The binder covers a mixed surface on the ribosomal silencing factor RsfS from Clostridia. Helices and strands of the target supply aromatic and aliphatic side chains, with acidic groups among them and a partly polar loop alongside. Nothing here is measured in a lab: structures and outcomes alike are computed predictions.

Target sequence: MDAMKAAKIAQEALEDKLGQDIRVLDLRGLSNIADCFVIASGNNVNHLRGMADEIVRKLTLEDVKLHHSEGYSGATWILLDFGNLLIHLFNKEQRDFYGLDHVWSDAKDVK

Starting minibinder, 70 residues: DLKEYAEKIKNAKSPKEAIILLKKISKEYTVEEISIEFVDVVQEFIKKIPNNPPFLYLLKKEVNSIFKKQ

In silico complex, binder last:
């Protein structure tokens, strides 16, 4: 599946779970690590895990398999790797600390 | 230049600073321009980063995309 289509599905999952400050970044031409990032904030451990679970559920229904994940248990930053799409779910403090939004501020924000 | 970037990475004090520097190198240099000595500096820096699994995973992917392009 095209990374931008998968990102839209993930964005819908995040919206359904009341994810905050959702950004979809087109990385093509800027980095080879993925075609797209989706970045969002959550309020607490259960919120972050719930968003992660819903993303995986919706993408699995579309035959988009999760390749790898990190940080689900600690749930301050959950990374979901779908191959051409990386999902980053943060609490606000960790989002500010790592600053991925700033690092890729020259990326096209897909609205 | 690469020598300047290597010293900045060696002295980076935050994960964000390190990622910014690696991203700049990926835009300015090709794999053919990057020296073995520079790769060693980056690899030693990676060993010193606090154990944060999502950060280590992301950083490993970025380094692989810069220094091992196929």
């Amino acid at each position: 599946m095209d990374a931008m289509k998968a990102a839209k599905i993930a964005q819908e999952a995040l919206e359904d779970k009341l994810g905050q400050d959702i950004r979809v970044l087109d990385l093509r031409g800027l980095s080879n690590i993925a075609d797209c990032f989706v970045i969002a904030s959550g309020n607490n451990v259960n919120h972050l895990r719930g968003m992660a679970d819903e993303i995986v559920r919706k993408l699995t229904l579309e035959d988009v398999k999760l390749h790898h994940s990190e940080g689900y248990s600690g749930a301050t930053w959950i990374l979901l790797d779908f191959g051409n799409l990386l999902i980053h779910l943060f609490n606000k403090e960790q989002r500010d600390f790592y600053g991925l939004d700033h690092v890729w501020s020259d990326a096209k924000d897909v609205k | 230049d690469l020598k300047e970037y290597a010293e900045k990475i060696k002295n980076a004090k935050s994960p964000k600073e390190a990622i910014i520097l690696l991203k700049k190198i990926s835009k300015e240099y090709t794999v053919e321009e990057i020296s073995i000595e520079f790769v060693d500096v980056v690899q030693e820096f990676i060993k010193k980063i606090p154990n944060n699994p999502p950060f280590l995973y992301l950083l490993k992917k970025e380094v692989n995309s810069i220094f091992k392009k196929q």

Each variant is made from, and compared with, the best design so far, called the parent.

## Positions 23 and 26

The binder receives arginine in place of Lys23 and glutamate in place of Ser26, both on helix 2. Lys23 touches target Val103 and Trp104, hydrogen-bonds to the Val103 backbone and forms a salt bridge with Asp106; Ser26 has no steady contact. The computed call is that binding is up, and both swaps carry forward.

Arg23 keeps both polar links, while Glu26 hydrogen-bonds to target Ser31 and the Asn32 backbone. Reaching this loop plausibly helps, though neither swap is tested alone.

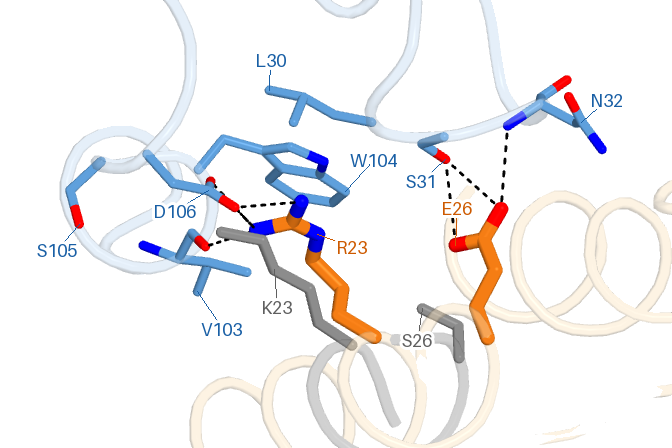
Arginine in place of Lys23 and glutamate in place of Ser26 near target Ser31, Asn32, Val103 and Asp106, with old side chains gray, new ones orange and target residues blue. Here and below, any dashes link polar atoms that lie close in one sampled model; the text goes by what most predictions agree on, which may be fewer bonds.

## Positions 53 and 68

Helix 4 takes serine in place of Pro53, which rests against target Glu70, and arginine in place of Lys68, which has no lasting contact. When these swaps enter the parent, predicted binding is essentially unchanged, so neither is kept.

Ser53 only grazes Glu70, and binder Asn52 loses its hydrogen bond to target Tyr98, suggesting that neither contact is critical.

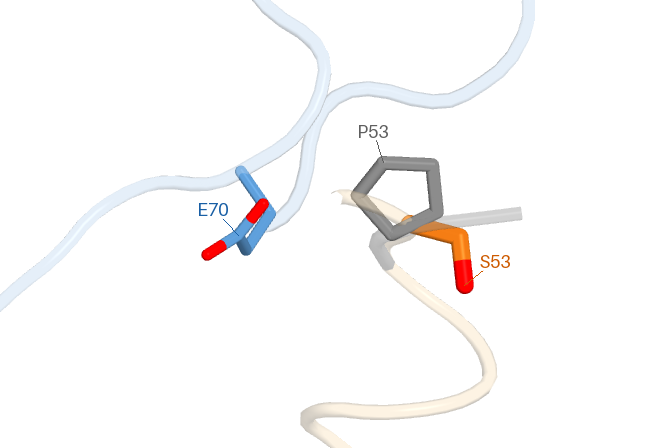
Serine in place of Pro53, beside target Glu70.

## Position 68

Arginine in place of Lys68, a residue with no target partner, now comes alone. This swap is predicted to leave binding as is, and the parent stays.

Arg68 finds no partner either. Binder Leu58 loses contact with target Trp104 at no apparent cost.

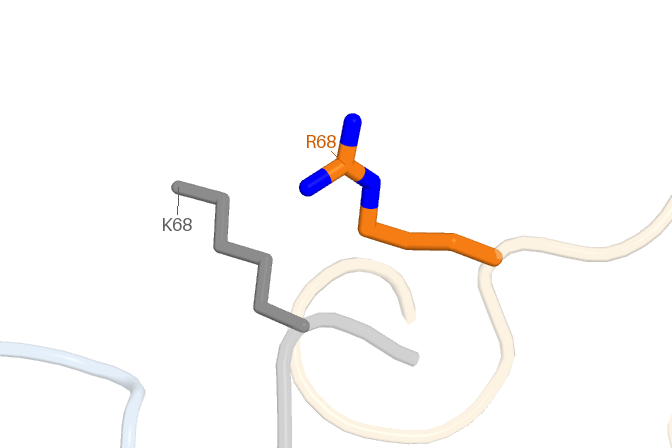
Arginine in place of Lys68, with the old binder overlaid on the new pose and no target residue close enough to draw.

## Positions 53 and 61

This variant has tyrosine in place of Pro53 and aspartate in place of Lys61, on helix 4. Pro53 touches target Glu70; Lys61 lies against Ile33 and Leu86 and pairs with Asp81. The prediction is that binding is down, and both swaps are dropped.

The modelled placement is too uncertain to read contacts from. Aspartate might repel target Asp81, but the bulky tyrosine could also be responsible.

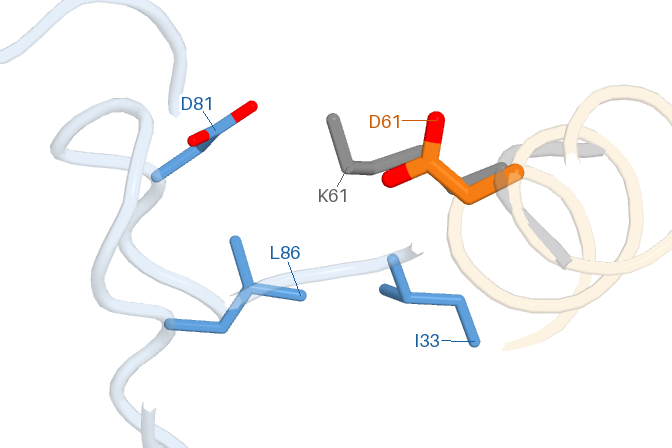
Aspartate in place of Lys61, with target Ile33, Asp81 and Leu86.

## Positions 57 and 68

Helix 4 gets serine in place of Tyr57 and histidine in place of the non-contacting Lys68. Tyr57 spans target His68, Glu70, Leu79 and Asp81, hydrogen-bonding to the last. With these swaps introduced, modelled binding stays about the same, and the parent stands.

Ser57 hydrogen-bonds to target His68, and the binder's new histidine makes no steady contact. The ring's packing and several contacts elsewhere disappear, so the contacts do not readily explain this tolerance.

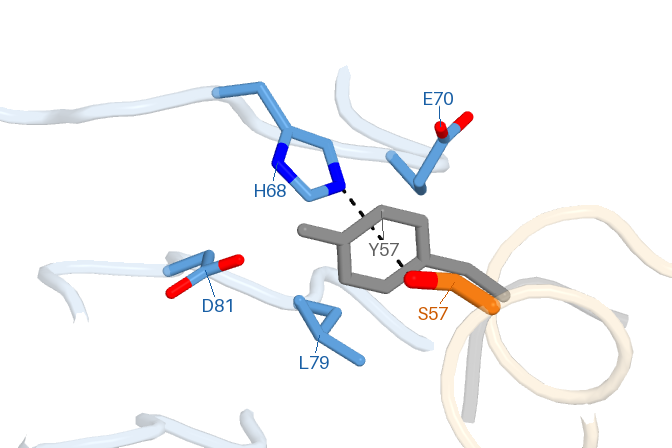
Serine in place of Tyr57, with target His68, Glu70, Leu79 and Asp81.

## Positions 61 and 65

Here helix 4 carries arginine in place of Lys61 and alanine in place of Ser65. Lys61 meets target Ile33, Leu86 and Asp81, while Ser65 sits against Asn32 and Ile33. The pair strengthens predicted binding and joins the parent.

Arg61 retains lysine's contacts and adds hydrogen bonds to the backbone of target Ile33 and Gly83; Ala65 packs as serine does. Arginine's extra hydrogen-bond donors or alanine's preference for helices could each contribute.

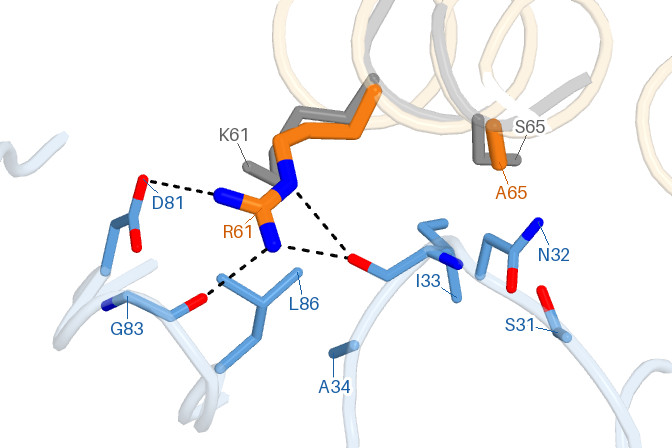
Arginine in place of Lys61 and alanine in place of Ser65, near target Asn32, Ile33, Asp81 and Gly83.

## Position 65

The swap is histidine in place of Ala65, which nestles against target Asn32 and Ile33. The computed call is weaker binding, so alanine stays.

His65 keeps both contacts and adds a hydrogen bond to the Asn32 backbone. The contacts show no obvious penalty, though a larger ring may fit this loop less comfortably.

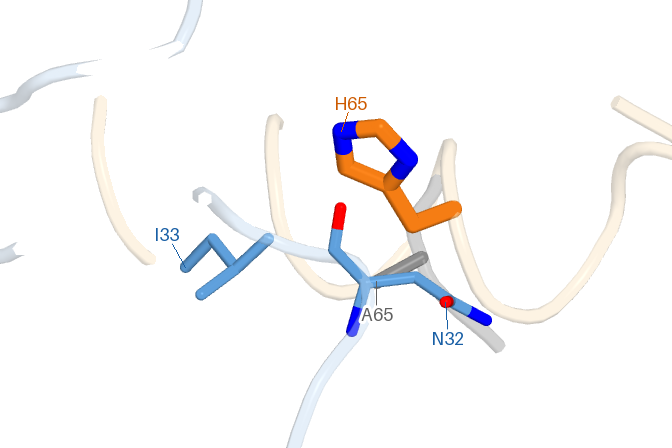
Histidine in place of Ala65, beside target Asn32 and Ile33.

## Positions 16 and 57

This variant combines methionine in place of Lys16, which touches target His102 from helix 2, with lysine in place of Tyr57, which covers the target's strands. When both are introduced, expected binding hardly moves, and neither is retained.

Met16 lies against target Tyr98, Leu100 and Val103. Lys57 touches Glu70 and Leu79 and forms a salt bridge with Asp81. Packing lost by binder Ile19, Arg23 and Leu58 may offset these gains.

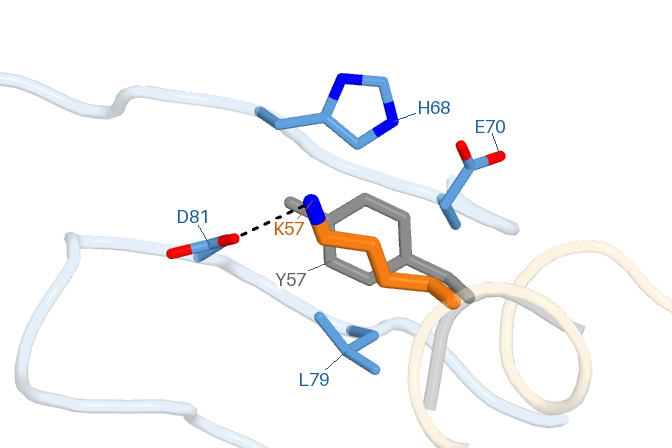
Lysine in place of Tyr57, with target His68, Glu70, Leu79 and Asp81.

## Positions 18 and 41

The binder takes valine in place of Ala18 on helix 2 and threonine in place of Val41 on helix 3; neither old residue steadily touches the target. Together they strengthen modelled binding, and both carry forward.

The new residues also stay off the target, so contacts do not explain the gain. A change in the binder's own packing is one possibility.

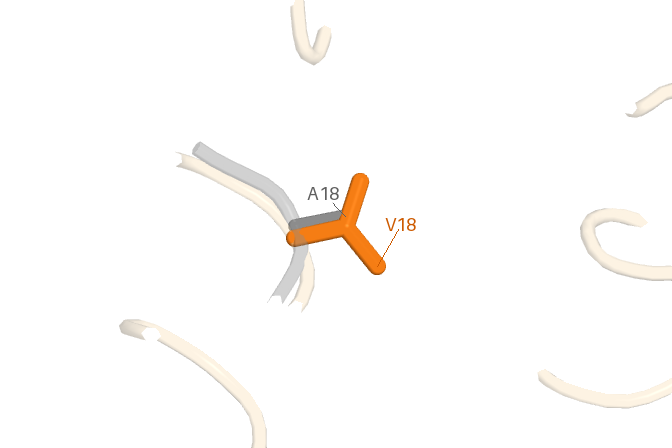
Valine in place of Ala18, with no target residue near enough to show.

## Position 11

Helix 1 gets lysine in place of Asn11, which lies outside the interface. Predicted binding is flat, and the parent is unchanged.

Lys11 also lacks a steady target contact, which probably leaves its charge little to do.

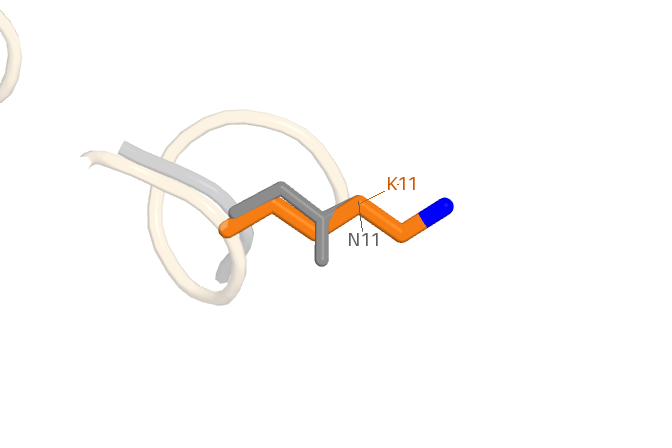
Lysine in place of Asn11, with no target residue within drawing range.

## Position 62

Helix 4 has glutamine in place of Glu62, which only brushes target Ser31 and Ile33. When this swap enters the parent, computed binding improves, and it is kept.

Gln62 lightly touches target Ile33 and Trp104. Binder Lys16 gains contact with target Tyr98 and Gly99, while binder Leu58 loses Ile33 and His88. Removing a negative charge near an acidic, partly hydrophobic surface may matter more than any direct contact.

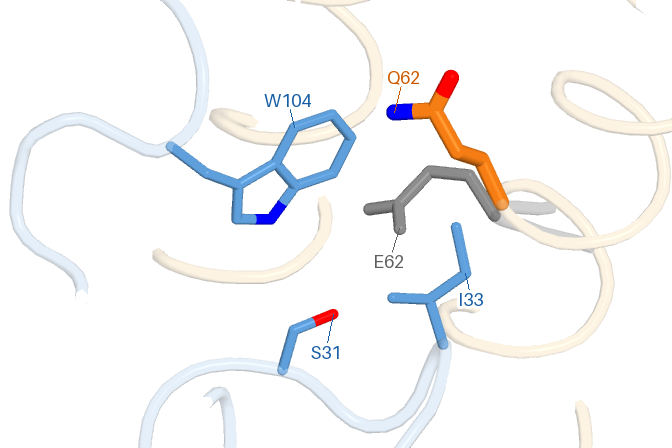
Glutamine in place of Glu62, with target Ser31, Ile33 and Trp104.

## Positions 23 and 62

The swaps are leucine in place of Arg23 and methionine in place of Gln62. Arg23 engages target Trp104, Asp106 and the Val103 backbone; Gln62 skims Ile33 and Trp104. The pair weakens predicted binding and is discarded.

Leu23 keeps only the Trp104 contact, Met62 settles against Ile33 and Trp104, and binder Lys27 loses its salt bridge to target Asp106. Added hydrophobic contact apparently cannot replace the lost polar links, though the swaps are not separated.

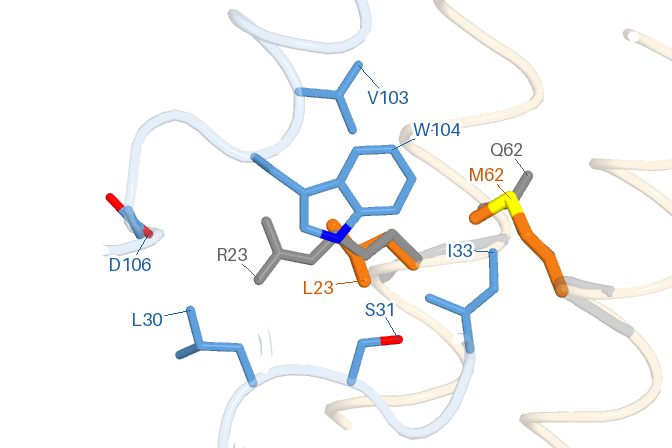
Leucine in place of Arg23 and methionine in place of Gln62, near target Ile33, Val103, Trp104 and Asp106.

## Position 61

This variant restores lysine in place of Arg61, which pairs with target Asp81 and hydrogen-bonds to the Ile33 and Gly83 backbone. The modelled call is flat, so arginine remains.

Lys61 loses those hydrogen bonds but keeps the salt bridge and the packing against Ile33 and Leu86. A long, positive side chain seems sufficient. This hints that Ala65 contributes to the earlier paired gain, although the parent has since changed.

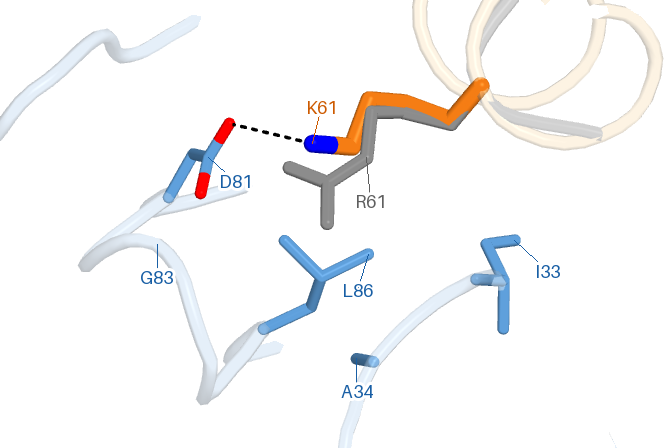
Lysine in place of Arg61, with target Ile33, Asp81, Gly83 and Leu86.

## Position 69

The binder's tail takes arginine in place of Lys69, which just reaches target Asn32. With this swap in, predicted binding is essentially the same, and the parent stays.

Arg69 has no steady contact, suggesting that the glancing touch contributes little.

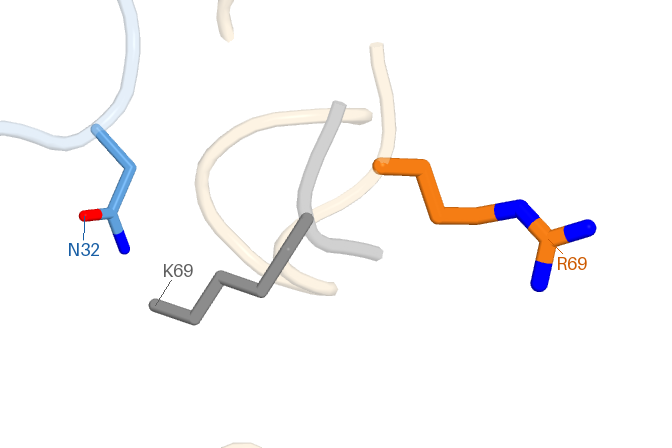
Arginine in place of Lys69, near target Asn32.

## Positions 16 and 55

The binder has glutamine in place of Lys16 and, on helix 4, isoleucine in place of Phe55. Lys16 now runs along target Tyr98, Gly99, His102 and Val103, hydrogen-bonding to His102; Phe55 meets Trp77 and Tyr98. These swaps weaken computed binding and are dropped.

Gln16 touches only Tyr98, while Ile55 keeps both aromatic partners. Either the reduced contact at 16 or the missing ring at 55 could account for the loss.

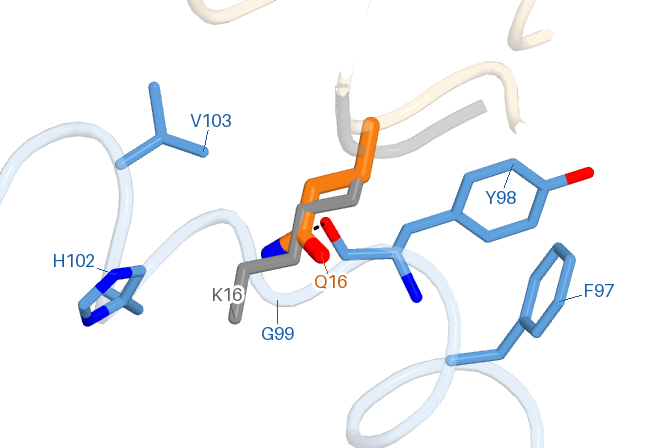
Glutamine in place of Lys16, with target Tyr98, Gly99, His102 and Val103.

## Positions 20 and 67

Helix 2 receives tryptophan in place of Ile20, which touches target Val103, and helix 4 leucine in place of Phe67, which has no steady contact. The prediction is that binding is up, and both are kept.

Trp20 still rests on Val103, and Leu67 stays off the target. Binder Arg23 moves its backbone hydrogen bond from target Val103 to Leu30, and binder Gln62 closes on target Trp104. A small reseating may explain the gain, which cannot be assigned to either swap.

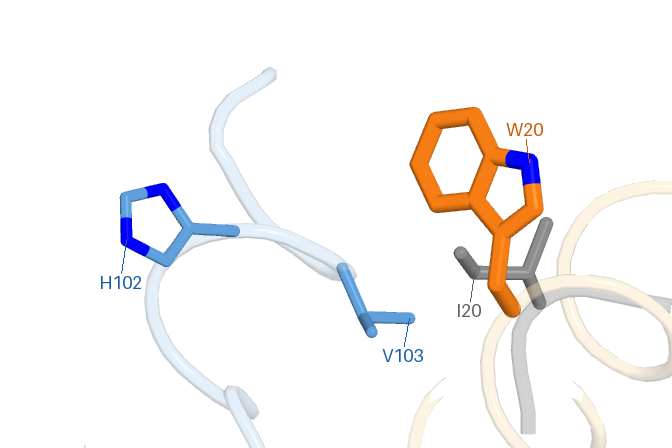
Tryptophan in place of Ile20, beside target His102 and Val103.

## The resulting design

This last variant is the best overall, with a confidently modelled interface and far better predicted binding than the start.

Final sequence: DLKEYAEKIKNAKSPKEVIWLLRKIEKEYTVEEISIEFVDTVQEFIKKIPNNPPFLYLLKRQVNAILKKQ

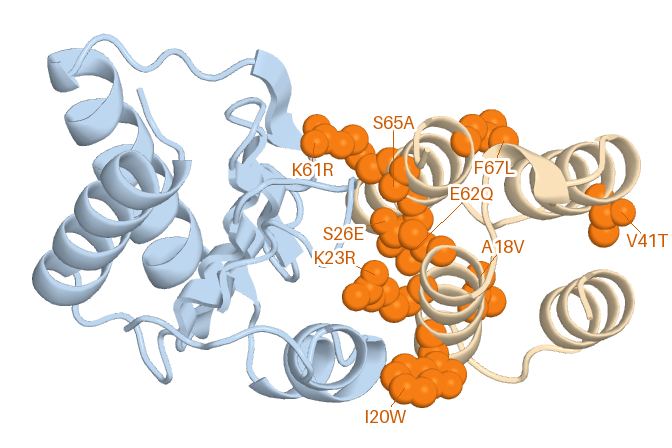
The whole final complex, with the target pale blue, the binder pale orange and side chains that differ from the start as orange spheres.

## What the target wants

The predictions favor two binder helices that combine hydrophobic packing with positive charge. On helix 2, Pro15, Lys16, Ile19 and Trp20 cover the target's Phe97 to Trp104 stretch, Arg23 and Lys27 pair with target Asp106, and Glu26 hydrogen-bonds to target Ser31 and Asn32. On helix 4, Pro54, Phe55 and Leu58 gather around target Trp77.

The favored side chains further along helix 4 are arginine or lysine at 61, facing target Asp81, neutral glutamine over glutamate at 62, and small alanine over histidine at 65. Binder positions 11, 57, 68 and 69 tolerate the swaps tried. The predictions disfavor variants that remove the positive charge at 23 or 61, or that combine glutamine at 16 with isoleucine at 55, though each of these warnings rests on paired swaps.